# Side-chain swaps in a minibinder against a Eubacteriales metallopeptidase family protein

The target was a metallopeptidase family protein from Eubacteriales.

Target sequence: MMPDIDTFTAWTDEACERLPEIFFRDLNLGVVVSEDLKISPDAIDDDLFILGQYERSAMGKAIYIYYGSFMKMYSDYTDNEIKDMIYHVLKHEFTHHMEGLANFRDLEVEDEIQLARYKEMKKNDHK

Starting minibinder: KKKFGGSSSEELEMLLEEVSTLKNYLEALFEAQDDDPDDEEINKKIIETAEEIYKKIDKIKSN

The two are predicted to dock like this:
């Protein structure tokens, strides 16, 4: 039986509670459940799905969990199997978060993004 | 005369390598947890390893 997105979100929240609190340090946008189905750009037959993704942007740092991808891939699985997979995906994405915090200086990247956006706006103004 | 500061760059490189090693160990602990979910020592090591990673991250950000 497929969970609805509200139930899936509750399961994701439960999985987050199992993780050590320190994992969430500096994850300012948190763990976000999206209803989207996200197919990997590397998919050959539209059969490679992105279940979770760690993102850094000008808005901050977030882990996305894709409900649509889970339902497409795991629709025939039991509730407990889906919950276990959510937990597994979260653990994987938090290693990306830790690696990102160590390897990237957020202010320098954000400054470069903002400067690039400013330059694009100035090109449009001169048209 | 100040010497050119290679020590800050060398400390940063060492810290980054240490974080990478700890992350690999954490991933191995996740694999062990999957094999034995009820082992409280594995769960304790996961928490301790994550704490150590963030301690190194603090040092990286303070440089």
């Amino acid at each position: 039986m497929m969970p609805d997105i509200d139930t899936f979100t509750a399961w994701t929240d439960e999985a987050c509670e199992r993780l050590p609190e320190i994992f969430f340090r500096d994850l300012n946008l948190g763990v976000v459940v999206s209803e989207d189905l996200k197919i990997s750009p590397d998919a050959i037959d539209d059969d490679l799905f992105i279940l979770g993704q760690y993102e850094r942007s000008a808005m901050g740092k977030a882990i996305y969990i894709y409900y649509g991808s889970f339902m497409k891939m795991y629709s025939d699985y039991t509730d407990n199997e889906i919950k276990d997979m959510i937990y597994h995906v979260l653990k994987h994405e938090f290693t990306h978060h830790m690696e990102g915090l160590a390897n990237f200086r957020d202010l320098e990247v954000e400054d470069e993004i903002q400067l690039a956006r400013y330059k694009e706006m100035k090109k449009n103004d001169h048209k | 005369k100040k010497k050119f500061g290679g020590s800050s760059s060398e400390e940063l490189e060492m810290l980054l390598e240490e974080v990478s090693t700890l992350k690999n160990y954490l991933e191995a602990l996740f694999e062990a947890q999957d094999d034995d979910p009820d082992d409280e020592e594995i769960n304790k090591k996961i928490i301790e390893t994550a704490e150590e990673i963030y301690k190194k991250i603090d040092k990286i950000k303070s440089n």

All structures and binding outcomes described here were computed, and none was measured.

## 1. Q33→D and I57→E

Once Q33→D and I57→E were made, the binder was predicted to grip the target far more loosely than the starting design did. Binder Q33 had hydrogen-bonded to target K91, while I57 had rested against target L101 and A102. The variant could not be placed reliably, possibly because a charged glutamate suited that nonpolar patch poorly. Neither swap was kept.

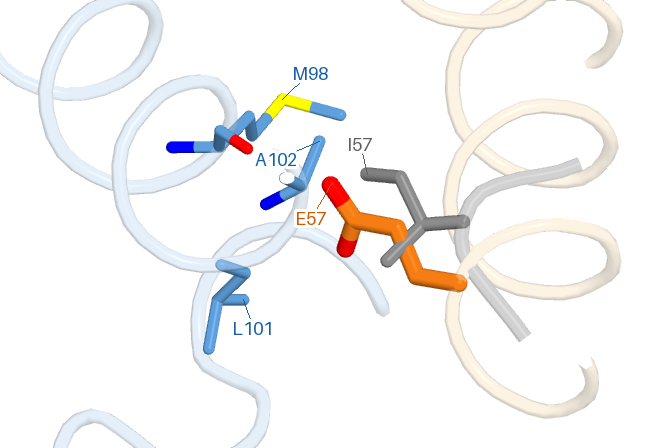
I57→E near target M98, L101 and A102, with the old side chain gray, the new one orange and target residues blue. These views use one predicted model apiece and draw its polar contacts as dashes; the text counts only contacts that most of the models share.

## 2. L26→A and I53→L

L26→A with I53→L was expected to weaken binding greatly. The original residues, one on each binder helix, had both leaned on target M98, and no dependable arrangement emerged without them. Shortening one side chain and rebranching the other may have spoiled the fit around the methionine. The pair was dropped.

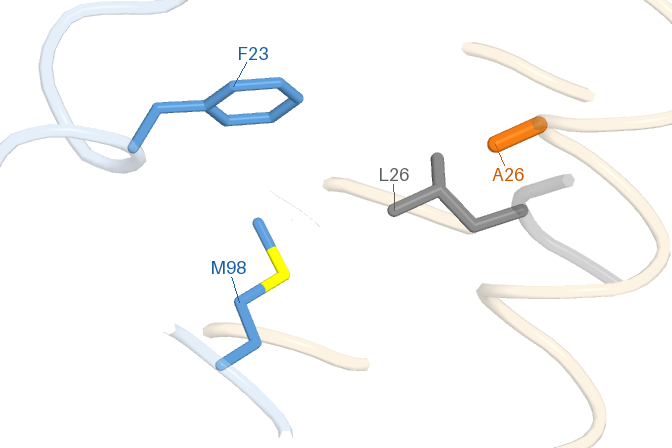
L26→A, overlaid on the earlier pose, near target F23 and M98.

## 3. E27→D and F30→V

With E27→D and F30→V introduced, the computed verdict was severe impairment, and both were discarded. On the binder's first helix, E27 had only grazed target T95, whereas F30 had lain against target F23, K91 and T95. The variant's placement was uncertain, but the lost ring seemed the likelier cause, since valine offers much less surface.

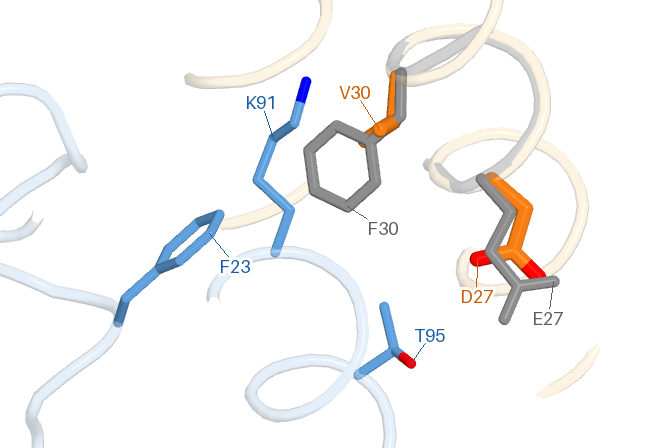
F30→V and E27→D, overlaid on the earlier pose, near target F23, K91 and T95.

## 4. K23→A and F30→P

Applied to the best design so far, K23→A and F30→P strongly disfavored predicted binding and were rejected. No credible complex emerged. Alanine lacked the long chain that binder K23 had laid against target T95 and E99, while proline removed the aromatic ring and may also have distorted the first helix.

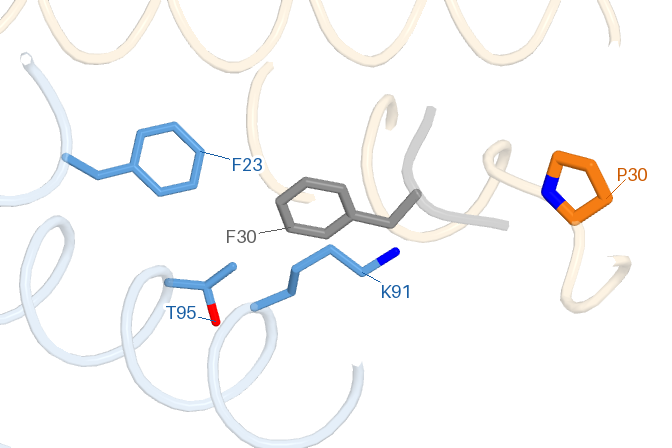
F30→P, overlaid on the earlier pose, near target F23, K91 and T95.

## 5. L16→M and I46→A

After L16→M and I46→A, the binder's modelled grip was far looser. Methionine met target N103 instead of A102, and alanine lost isoleucine's light touch on target P20 and F23. Binder K23 gained a salt bridge to target E99, which apparently could not offset the lost nonpolar contact. The starting design remained in place.

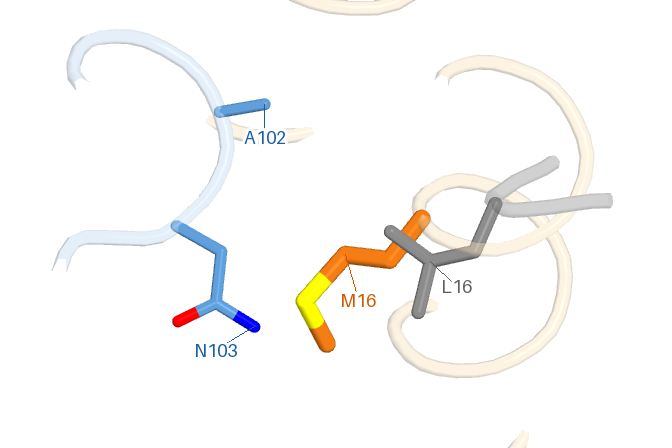
L16→M near target A102 and N103.

## 6. K23→L and I57→L

K23→L and I57→L were expected to leave binding about as it was, and were not adopted. Binder L23 lay against target M98 and E99 rather than T95 and E99, L57 retained target L101 and A102, and binder Q33 gained contact with target Y87. Both positions seemed to tolerate leucine, perhaps because it preserved aliphatic packing.

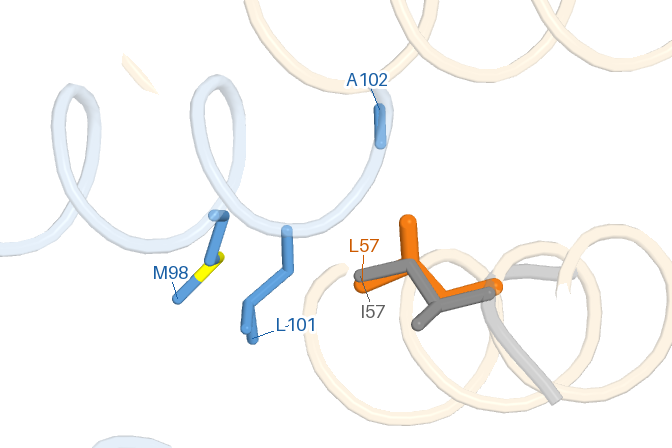
I57→L near target M98, L101 and A102.

## 7. S8→Q and F30→K

For S8→Q with F30→K, the predicted verdict was a large impairment, with no trustworthy binding geometry. Binder S8 had made no lasting target contact, so suspicion fell on the lysine, which would replace a ring with a positive charge beside target K91. Both were set aside.

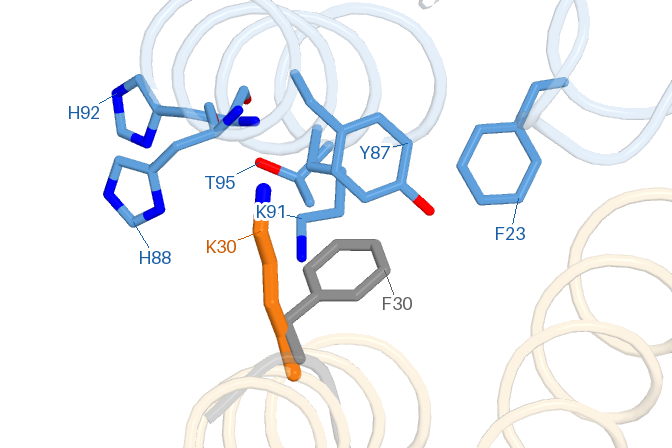
F30→K, overlaid on the earlier pose, near target F23, K91 and T95.

## 8. L16→Q and I57→F

Applied together, L16→Q and I57→F heavily disfavored modelled binding and were not retained. Binder Q16 merely brushed target A102, N103 and F104, while F57 kept target L101 but lost A102. The binder shifted, and its K23 formed a salt bridge with target E99. The bulky ring may have displaced the helices, although this step did not separate the swaps.

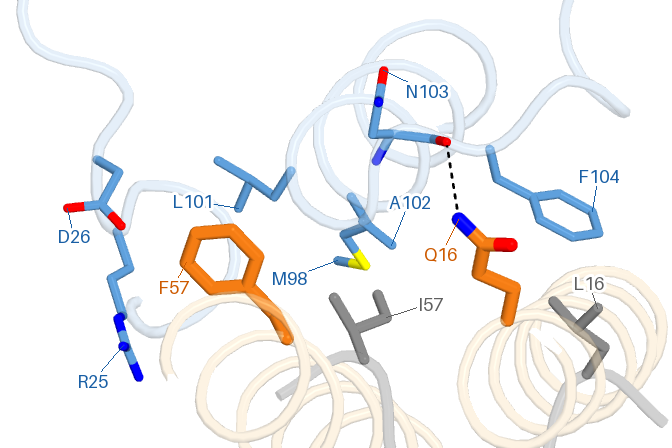
I57→F and L16→Q near target L101, A102, N103 and F104.

## 9. F30→R and K61→Q

Once F30→R and K61→Q were made, the binder was predicted to hold far more loosely, with no clear position on the target. Arginine would bring a like charge toward target K91, and neutral glutamine could not maintain the salt bridge from binder K61 to target D26. Either could have contributed, and neither was kept.

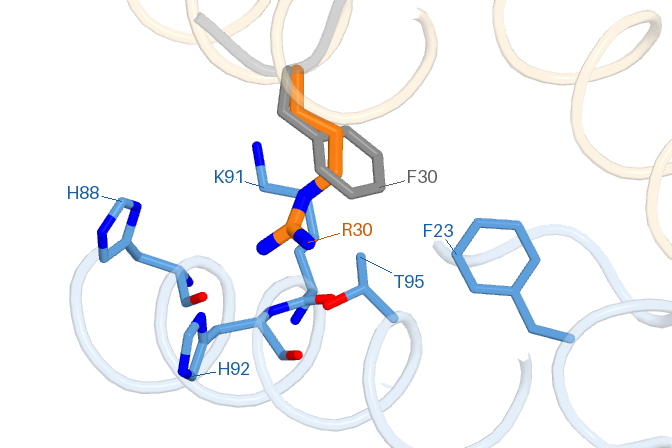
F30→R, overlaid on the earlier pose, near target F23, K91 and T95.

## 10. D34→Y and I46→M

D34→Y and I46→M were expected to weaken binding sharply and were discarded. Tyrosine traded a salt bridge with target K91 for contact with target D84, and methionine settled against target P20. Binder L26 gained target F23, and binder F30 gained a backbone hydrogen bond with target K91 but left T95. Binder Q33 also lost its hydrogen bond to that lysine, suggesting that disrupted side-chain pairing there outweighed the gains.

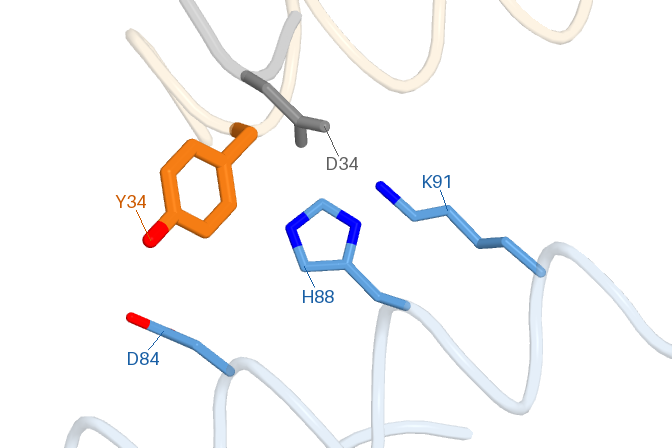
D34→Y near target D84, H88 and K91.

## 11. L16→K and L26→Q

With L16→K and L26→Q introduced, the computed verdict was marked impairment. Lysine only skimmed target A102 and N103, glutamine left target M98 for a faint touch on F23, and binder F30 lost target T95. The two polar replacements apparently packed less well than the leucines, and the starting design stood.

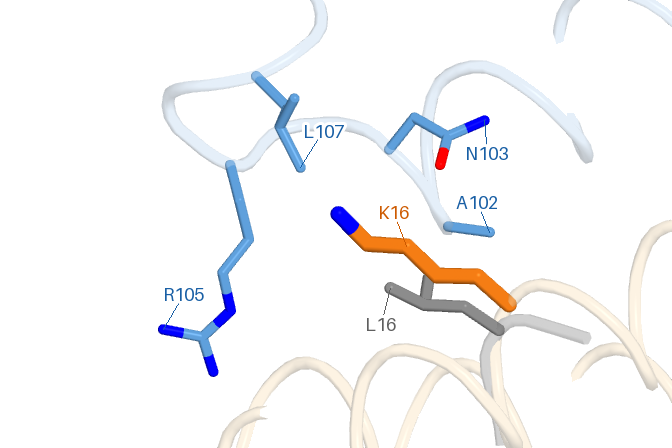
L16→K near target A102, N103, R105 and L107.

## 12. L12→I and I47→L

Applied to the best design so far, L12→I and I47→L favored predicted binding, and both were carried forward. Binder position 12 had no persistent target contact in either form, and position 47, on the second helix, stayed against target P20. Leucine may have fitted the proline ring more closely, but the contacts did not explain the gain.

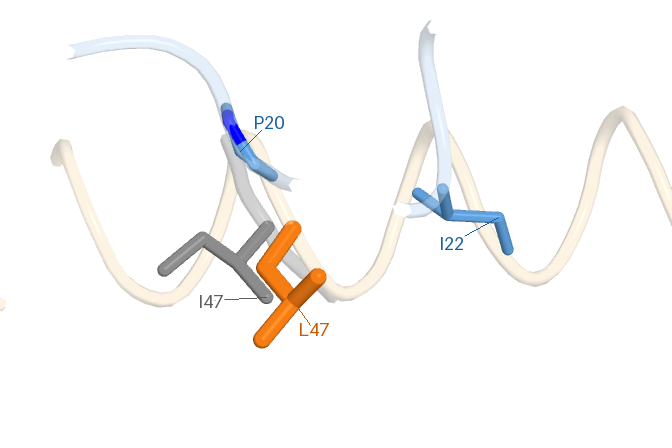
I47→L near target P20 and I22.

## 13. Y54→F and N63→Q

Once Y54→F and N63→Q were added, the binder was predicted to grip more tightly, and both were kept. Phenylalanine preserved tyrosine's packing against target I22, R25, M98 and L101 but gave up its hydrogen bond to the backbone of target F23. That bond may not have repaid the cost of removing a hydroxyl from water. The binder's terminal residue 63 made no stable contact before or after, though its contribution could not be excluded.

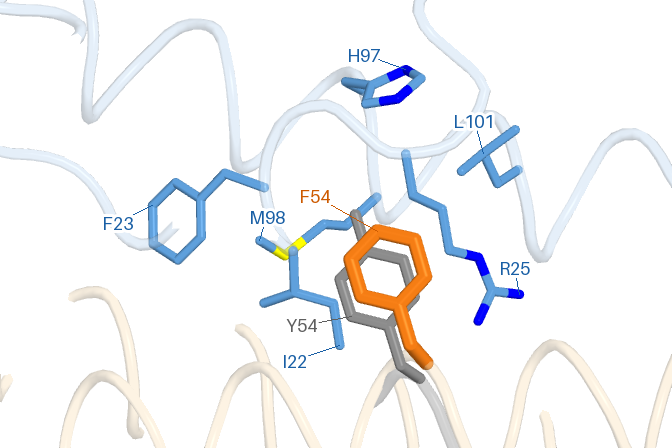
Y54→F near target I22, F23, R25, M98 and L101.

## 14. L16→Q and Q33→E

L16→Q with Q33→E was expected to improve binding, and the variant became the best design so far. Binder position 16 exchanged packing against target A102 and N103 for a hydrogen bond to the A102 backbone. Binder E33 retained glutamine's hydrogen bond and packing with target Y87, while the hydrogen bond to target K91 became a salt bridge. Elsewhere, binder D34 lost a hydrogen bond to target H88, and binder I60 lost contact with target R105.

Glutamate plausibly helped by adding a complementary charge at the same reach. L16→Q had also appeared in the loss at step 8, so its effect could not be judged apart from its context.

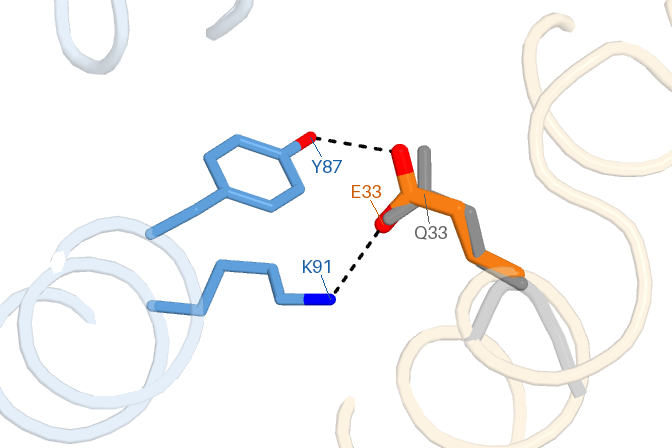
Q33→E near target Y87 and K91.

## 15. Q16→A and K61→E

When Q16→A and K61→E were introduced, the predicted verdict was impairment, and neither was retained. Alanine lost the hydrogen bond to the backbone of target A102, and glutamate replaced the salt bridge to target D26 with a presumably repulsive like charge. A new contact between binder E27 and target T95 apparently did not compensate.

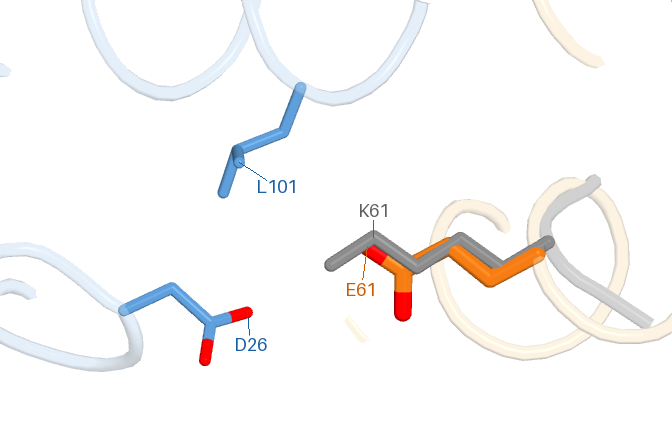
K61→E near target D26 and L101.

## 16. V19→S and I46→M

Applied to the best design so far, V19→S and I46→M strongly disfavored computed binding and were dropped. Binder V19 had sat against target A102, and I46 against target F23. Both contacts became marginal and the binder moved, suggesting that small, polar serine and flexible methionine braced it less well than the branched originals.

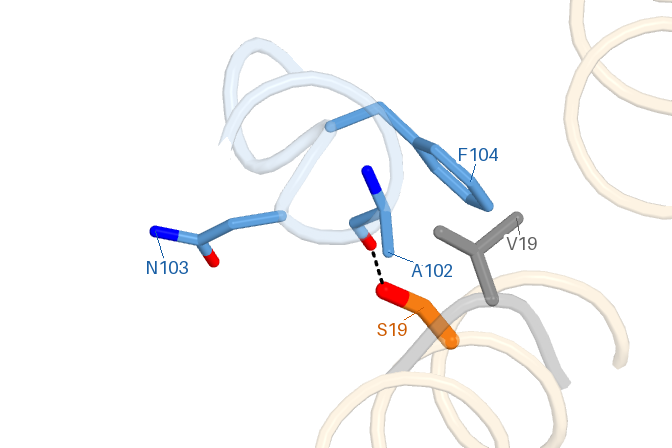
V19→S, with the old binder overlaid on the new pose, near target A102, N103 and F104.

## 17. E11→L and F30→K

After E11→L and F30→K, the expected grip was far looser, and no reliable complex was found. Binder E11 had not engaged the target consistently, so, as in step 7, the loss of ring packing against target F23, K91 and T95 was the probable cause. The pair was rejected.

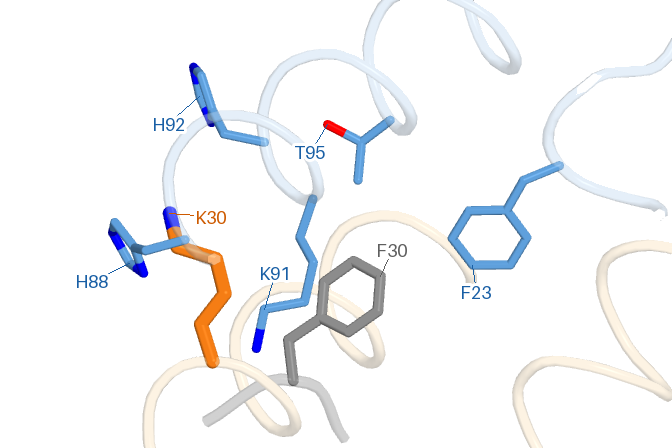
F30→K, overlaid on the earlier pose, near target F23, H88, K91 and T95.

## 18. F30→K and K61→R

F30→K with K61→R was expected to weaken binding severely, and neither was kept. The variant's placement was unresolved. Arginine retained the charge needed to pair with target D26, which again pointed to the missing ring at binder position 30.

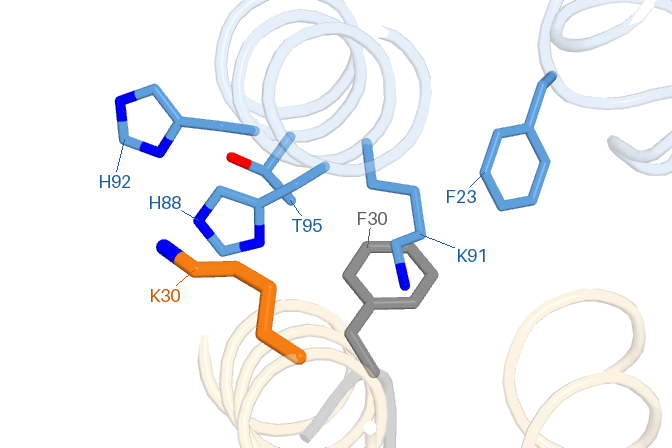
F30→K, overlaid on the earlier pose, near target F23, K91, H92 and T95.

## The final design and what the target favored

The best design overall came from step 14 and was predicted to bind far better than the start. It carried L12→I, L16→Q, Q33→E, I47→L, Y54→F and N63→Q.

Final sequence: KKKFGGSSSEEIEMLQEEVSTLKNYLEALFEAEDDDPDDEEINKKILETAEEIFKKIDKIKSQ

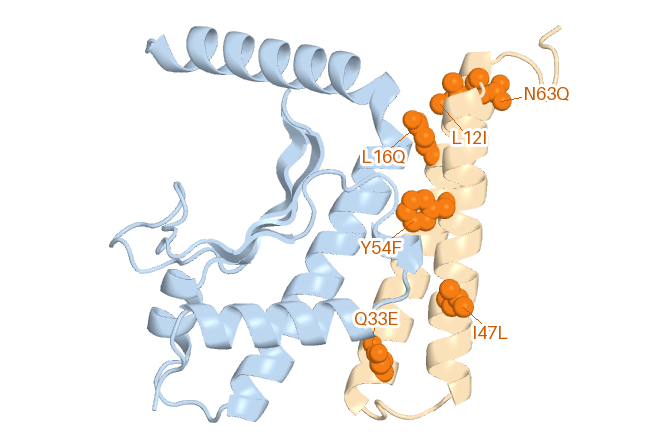
The final complex, with the target pale blue, the binder pale orange and side chains that differ from the start as orange spheres.

Because swaps came in pairs, preferences at single positions remained inferences. The predictions favored a nonpolar face spanning both binder helices, with F30 against target F23, K91 and T95, and F54 against target I22, R25, M98 and L101. Around these rings, aliphatic binder residues V19, L26, I53, I57 and I60 covered target M98, L101 and A102, while binder I46, L47 and A50 covered target P20 and F23. The favored polar partners were binder E33 and D34 for target K91, D58 for target R25, K61 for target D26, and Q16 for the backbone of target A102.

Above all, the predictions argued against replacing binder F30 with valine, proline or a basic residue. They also disfavored designs with smaller or polar residues at binder positions 19 and 26, alanine or methionine at 46, an acid or a ring at 57, or broken salt bridges at 34 and 61.